# Fitting a minibinder to a cyanobacterial nucleotide-binding domain

An arginine stands out among the leucines and valines of one helix in our target, a cyclic nucleotide-binding domain-containing protein from Cyanobacteriota. A 76-residue minibinder lays two helices and a loop across this area. Every structure and binding outcome here is a computed prediction, not an observation.

Target sequence: MLEPSDVIDLFFNHLKIQEFKAGEVIFKAADKGDKMFALMKGEVELWLNNKVVETIHEHDVFGEGALVQLDHSRVTTAIAKTDCQIAELNKERFLFLLQETPLFALEIVRSLSSRLRKVKQKSSI

Starting binder: GEITEIIKQIRSGLFQALKIIAKNAKKRPGKRDDPDFDPKNPDGPGFSKKSKKEIMAAFEGISALLEQLYKALASS

Predicted starting complex, target first:
Amino acid sequence: MLEPSDVIDLFFNHLKIQEFKAGEVIFKAADKGDKMFALMKGEVELWLNNKVVETIHEHDVFGEGALVQLDHSRVTTAIAKTDCQIAELNKERFLFLLQETPLFALEIVRSLSSRLRKVKQKSSI
Amino acid sequence: GEITEIIKQIRSGLFQALKIIAKNAKKRPGKRDDPDFDPKNPDGPGFSKKSKKEIMAAFEGISALLEQLYKALASS
């Protein structure tokens, strides 16, 4: 069975890795988004209205919402919680992979499922 | 509560996405009533035209629910 890092590496390891230092902003709420991200190393916080609404962990994807929404707006502000290594995937490539590659679509579902489980655990419900 | 119901809805959306993926990831020889079926390539390169629309709609729905979840979490 492939580990989450192995599947992400399949689709992201040839992409340019961008580094962010702790505290740096990756994207801001209300901005238009044209890319999504895979978190290769580190942790990222998603903020809304001055609250952390989700922490993204290593081997998860984030930022995909703006690419599938009509207005392409970022809902949250993403800030590096630690030093991060992040792979970027532009909108055209994301949409192509999502529609053409079932294994990629499965990885997005698995990452979203993992993220949702962690959100539920943290909210104490 | 509101957050619990939104989470249940997101899980339902993720399950629907999984069903679309599983349906299209398996080989389907002999499924001839599909309007996107290509008899020269019955396994196809991935998703059928209909299933591409369905997978996109599923992720659009999940994204909208995540926005609702974030708004609820930020308000609580």

Each design applies its changes to the best binder so far, the parent.

## 1. How does the binder fare with L14E, L18F and S76T?

Far worse, by prediction. Binder L14 rests against target V109, L112 and S113, an oily spot that probably suits a charge poorly. The pose shifts, leaving E14 near the target's like-charged E64, while F18 moves from target V109 to M36, V61 and F94.

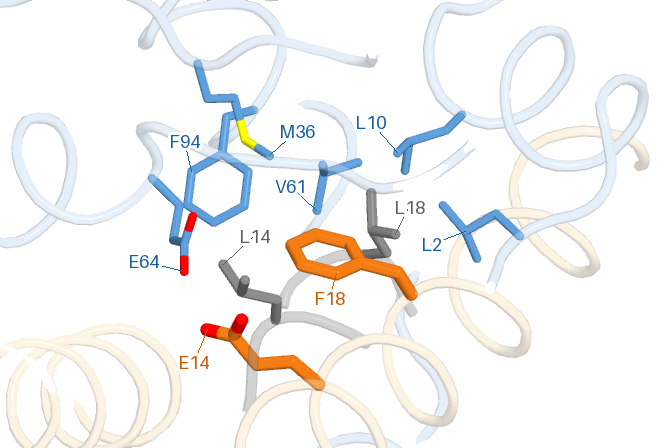
L14E and L18F near target M36, V61, E64 and F94, with the old binder overlaid on the new pose (old side chains gray, new orange, target blue). Here and below, any dashes link polar atoms that lie close in one sampled model; the text goes by what most predictions agree on, which may be fewer bonds.

## 2. What happens with R11M, L14N, A17W and M56N?

Predicted binding gets much weaker, and no reliable pose emerges. Binder L14 and M56 both make greasy contacts in the parent, M56 with target V68, L95 and Q99. Polar asparagines are likely poor substitutes.

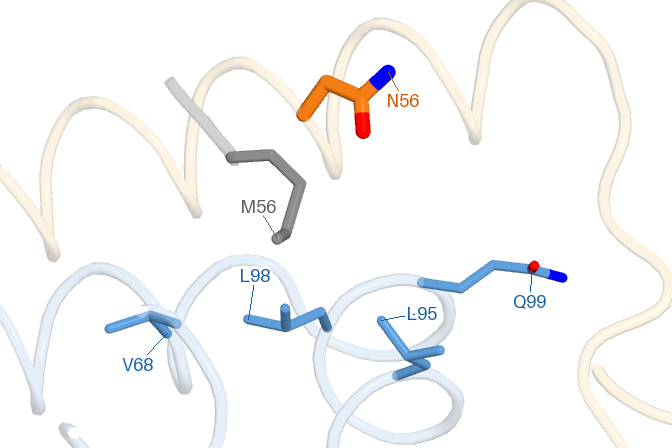
M56N with target V68, L95, L98 and Q99.

## 3. Do I3R, P39L and I55L strengthen, weaken or preserve binding?

They strengthen it, by this estimate, and this design becomes the parent. The contacts offer little explanation. Binder positions 3 and 39 hold no steady contact before or after, and L55 only grazes target L98 and now A105.

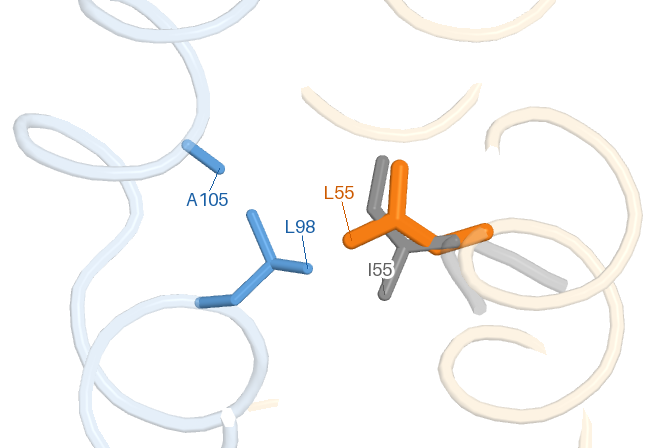
I55L beside target L98 and A105.

## 4. What should we expect from G46H, Y70M and S75R?

Expect weaker binding. Binder Y70 lies against target V53, E54 and T76 and hydrogen-bonds to E54 and R115. Methionine has no hydroxyl and keeps only V53, a plausible cause, since the other changed positions hardly reach the target.

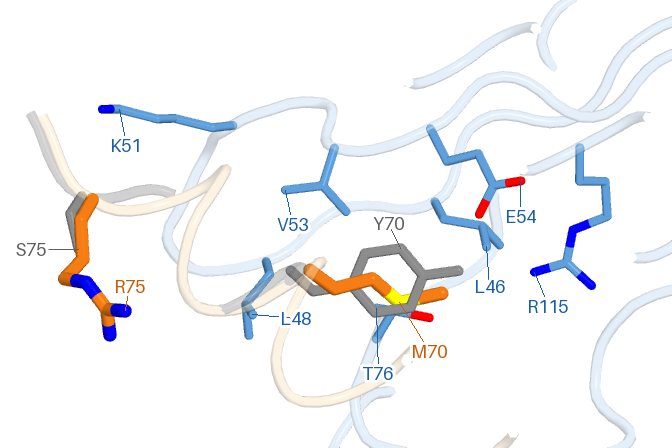
Y70M and S75R near target K51, V53, E54, T76 and R115.

## 5. After I10F, L14I and G44A, does the binder attach better?

No, it is predicted to attach far less well. Binder F10 adds target L112 to its L116 contact, and I14 keeps leucine's partners, so the cause is unclear. Farther away, binder K52 trades its salt bridge to target E100 for a hydrogen bond to Q99.

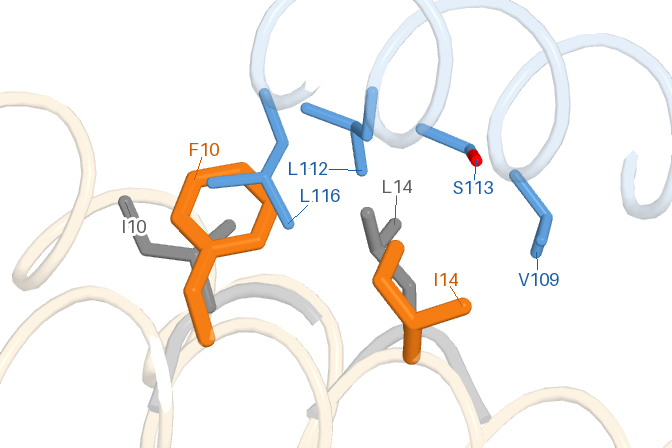
L14I and I10F against target V109, L112, S113 and L116.

## 6. How does a design with I21V, D38P and I62L compare with the parent?

It binds less well, in the model. Binder I21 covers target A105 and L106, whereas the shorter valine meets P102 instead, perhaps burying less oily surface. Binder P38 and L62 make only glancing contacts.

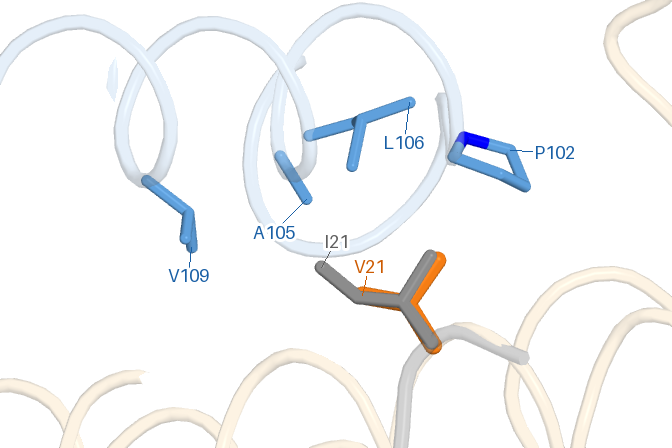
I21V near target P102, A105 and L106.

## 7. What do I10A, G44Y and E60S do to binding?

Computed binding falls sharply, even though binder Y44 gains target P102 and S60 adds a hydrogen bond to the backbone of target V68. The smaller A10 still meets target L116. Losses elsewhere may matter more: binder L14 leaves target L112, and binder K52 loses its salt bridge.

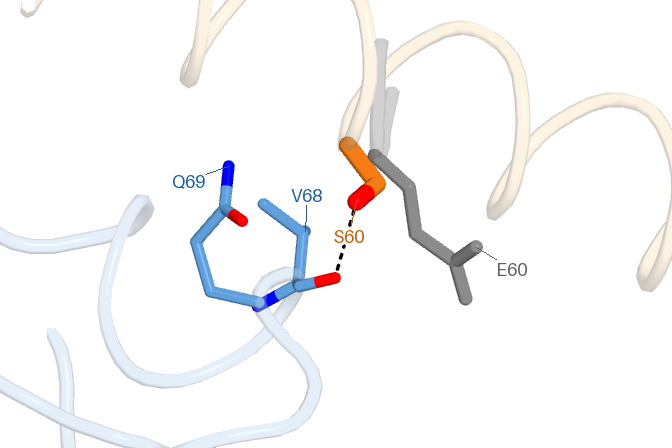
E60S with target V68 and Q69.

## 8. What is the best estimate for P42M, M56F, F59S and Y70F?

Much weaker predicted binding, with no trustworthy pose. The parent's F59 sits among target L98, I108, V109 and L112, a hydrophobic patch that serine is probably too small and polar to cover. Y70F also removes a hydrogen-bonding hydroxyl, so blame may be shared.

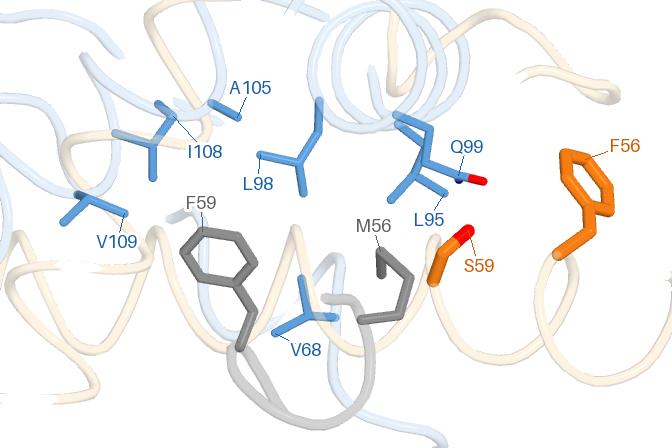
F59S and M56F, laid onto the earlier pose, near target V68, L98, I108 and V109.

## 9. What would you expect from D43V, P45I, I62M and A74I?

Expect much weaker binding. Binder A74 touches target L48 and makes a backbone hydrogen bond to K51. The bulkier isoleucine contacts L48, N49 and K51 but lacks that bond. Binder K52 also loses its salt bridge, and either loss could contribute.

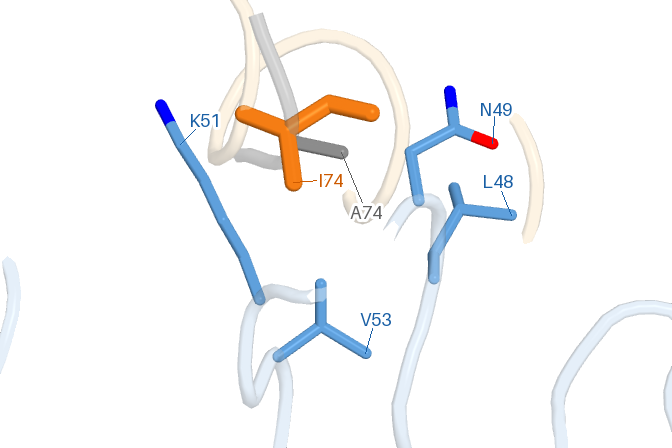
A74I beside target L48, N49 and K51.

## 10. Does the binder hold on better with I62Y, S63H and K71L?

No, the prediction is far worse, and the model cannot place the binder with confidence. The parent's small S63 hydrogen-bonds to target Q69. Rings at binder positions 62 and 63 may crowd this stretch.

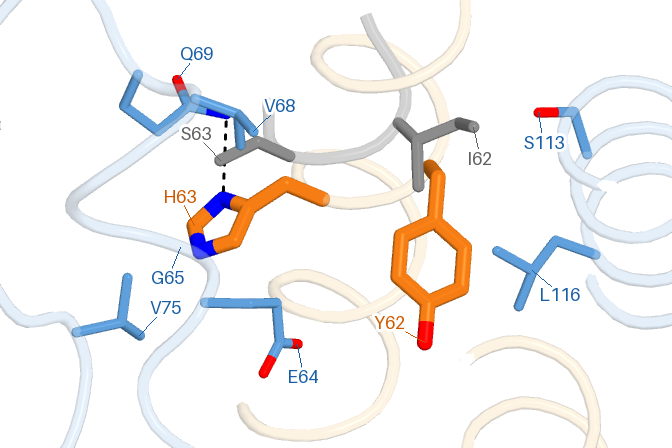
S63H and I62Y near target E64, G65, V68 and Q69.

## 11. Do G44Y, P45L and L73I help or hurt?

Neither; predicted binding is about equal, and the parent stays. Binder I73 meets target V53 just as leucine does, and the two loop positions remain peripheral. Binder A74 loses its backbone bond to target K51, which suggests that bond is dispensable.

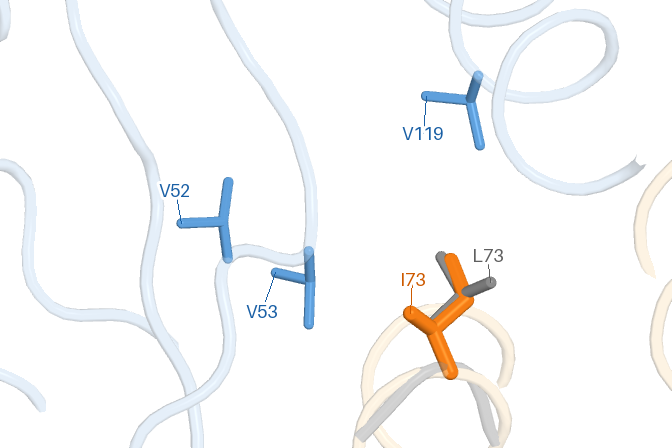
L73I near target V52, V53 and V119.

## 12. What happens if we go with I7Q, K52N, S63H and E67I?

Modelled binding weakens and the pose shifts. Binder Q7 gives up isoleucine's contact with target L116, N52 cannot form the salt bridge to target E100, and H63 lacks serine's bond to target Q69. Any of these might be responsible.

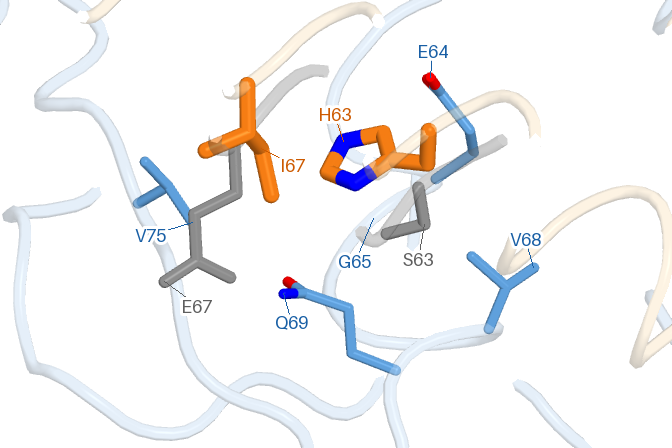
S63H and E67I near target G65, V68, Q69 and V75.

## 13. Do R11E, K40R, L66R and E67D strengthen, weaken or preserve binding?

They strengthen it, by this estimate, giving a new parent. Binder E11 forms a salt bridge with target K120. Binder R66, replacing a leucine that hardly touches the target, forms another with E64, despite lying near target R115.

Binder D67 adds a hydrogen bond to target Q69, and R40 reaches target L2 and L103. Complementary charge is a likely reason for the gain, though no single change can take the credit.

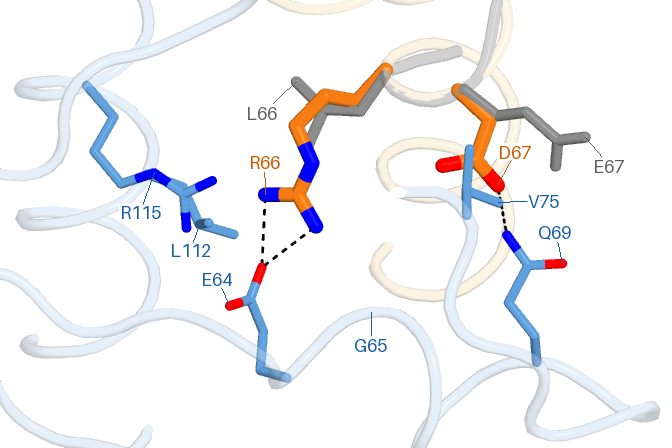
L66R and E67D with target E64, Q69, V75 and R115.

## 14. What should we expect from G46H, F47Y, M56Y and F59I?

Expect weaker binding. Binder F59 spans target V68, L98, I108, V109 and L112, but isoleucine retains only L98, suggesting the ring's breadth matters. Binder Y47 swaps target A105 for E100, and Y56 gains a hydrogen bond to the backbone of target V68.

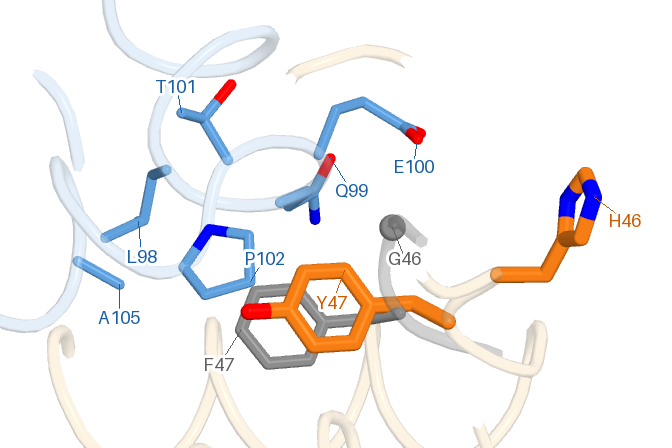
F47Y and G46H near target Q99, E100, P102 and A105.

## 15. After A17S, L39I and R40Y, does the binder attach better?

No, less well, according to the model. In this parent, binder L39 leans on target L103 and L106, while isoleucine merely brushes P102. Binder Y40 takes over those two leucines but lets go of target L2, so the loop may fit less snugly.

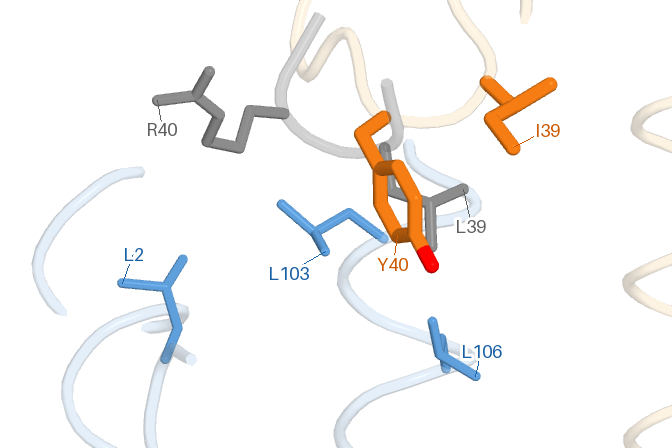
R40Y and L39I with target L2, L103 and L106.

## 16. Where do E60D, K71Y and S76R leave the binder?

Worse off, by prediction, although binder Y71 gains contact with target L48 and V75. Binder R76 brings a positive charge beside target K51, where serine is neutral, and repulsion could outweigh the extra packing. Binder L39 also slips off target L103.

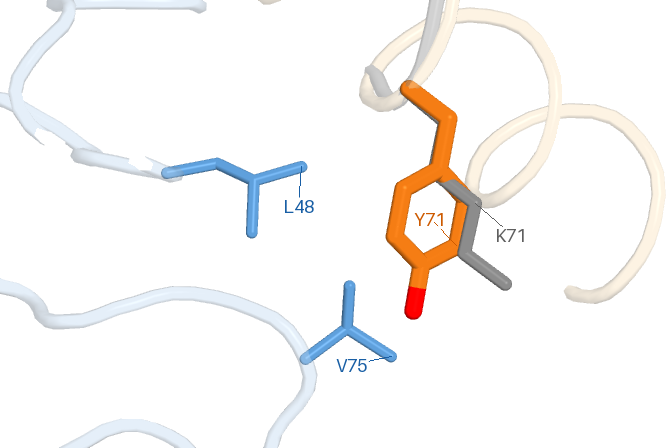
K71Y against target L48 and V75.

## 17. What happens with F47Y, D67S, L69A and A74V?

Computed binding gets much weaker, with no dependable pose. The changes may disturb the binder's contacts with target Q69 (from D67) and L48 (from A74). Design 14 holds a pose with F47Y, so that change alone probably does not explain this.

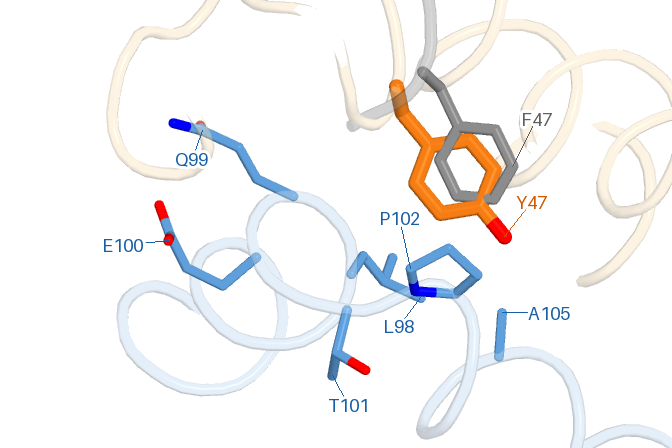
F47Y near target Q99, E100, P102 and A105.

## 18. What is the best estimate for F47Y, S63K, D67A and L73I?

Binding is predicted to weaken greatly. Binder K63 and A67 stay in contact, but both hydrogen bonds to target Q69 vanish, as does the one to G65. That looks a likelier cause than L73I, which design 11 tolerates, though Y47 again loses target A105.

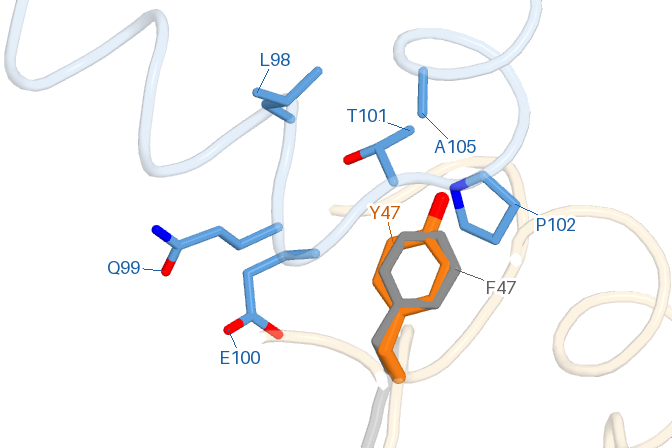
F47Y beside target L98, Q99, P102 and A105.

## What this target wants

The best predicted binder is design 13, which carries I3R, P39L and I55L along with R11E, K40R, L66R and E67D.

Final binder: GERTEIIKQIESGLFQALKIIAKNAKKRPGKRDDPDFDLRNPDGPGFSKKSKKELMAAFEGISALRDQLYKALASS

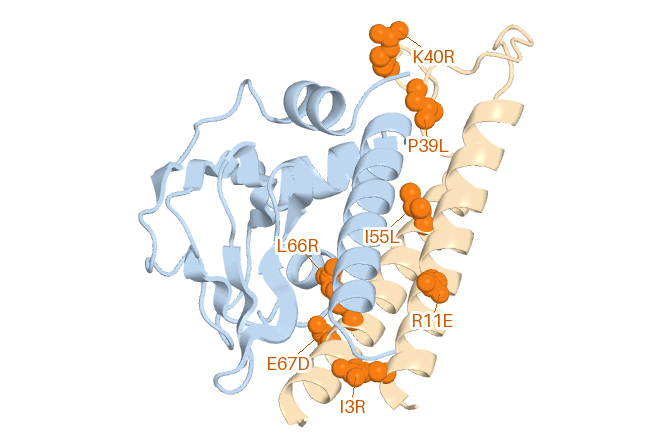
The final complex, with the target pale blue, the binder pale orange and side chains that differ from the start as orange spheres.

The predictions favor a hydrophobic center. Binder F59 supplies a broad ring over target L98, I108, V109 and L112, supported by M56 on the same helix, I7, I10, L14, L18 and I21 on the other, and L39 and F47 in the loop.

Around that center, they favor matched polar partners: binder E11 for target K120, K52 for E100, and R66 for E64. Target Q69 suits the short hydrogen-bonding side chains of binder S63 and D67, while target E54 and R115 suit binder Y70.

The same predictions argue against polar residues at binder position 14, smaller ones at 59, bulk at 63, losing the hydroxyl at 70 and a positive charge beside target K51. Because the changes come in groups, each of these preferences remains an inference.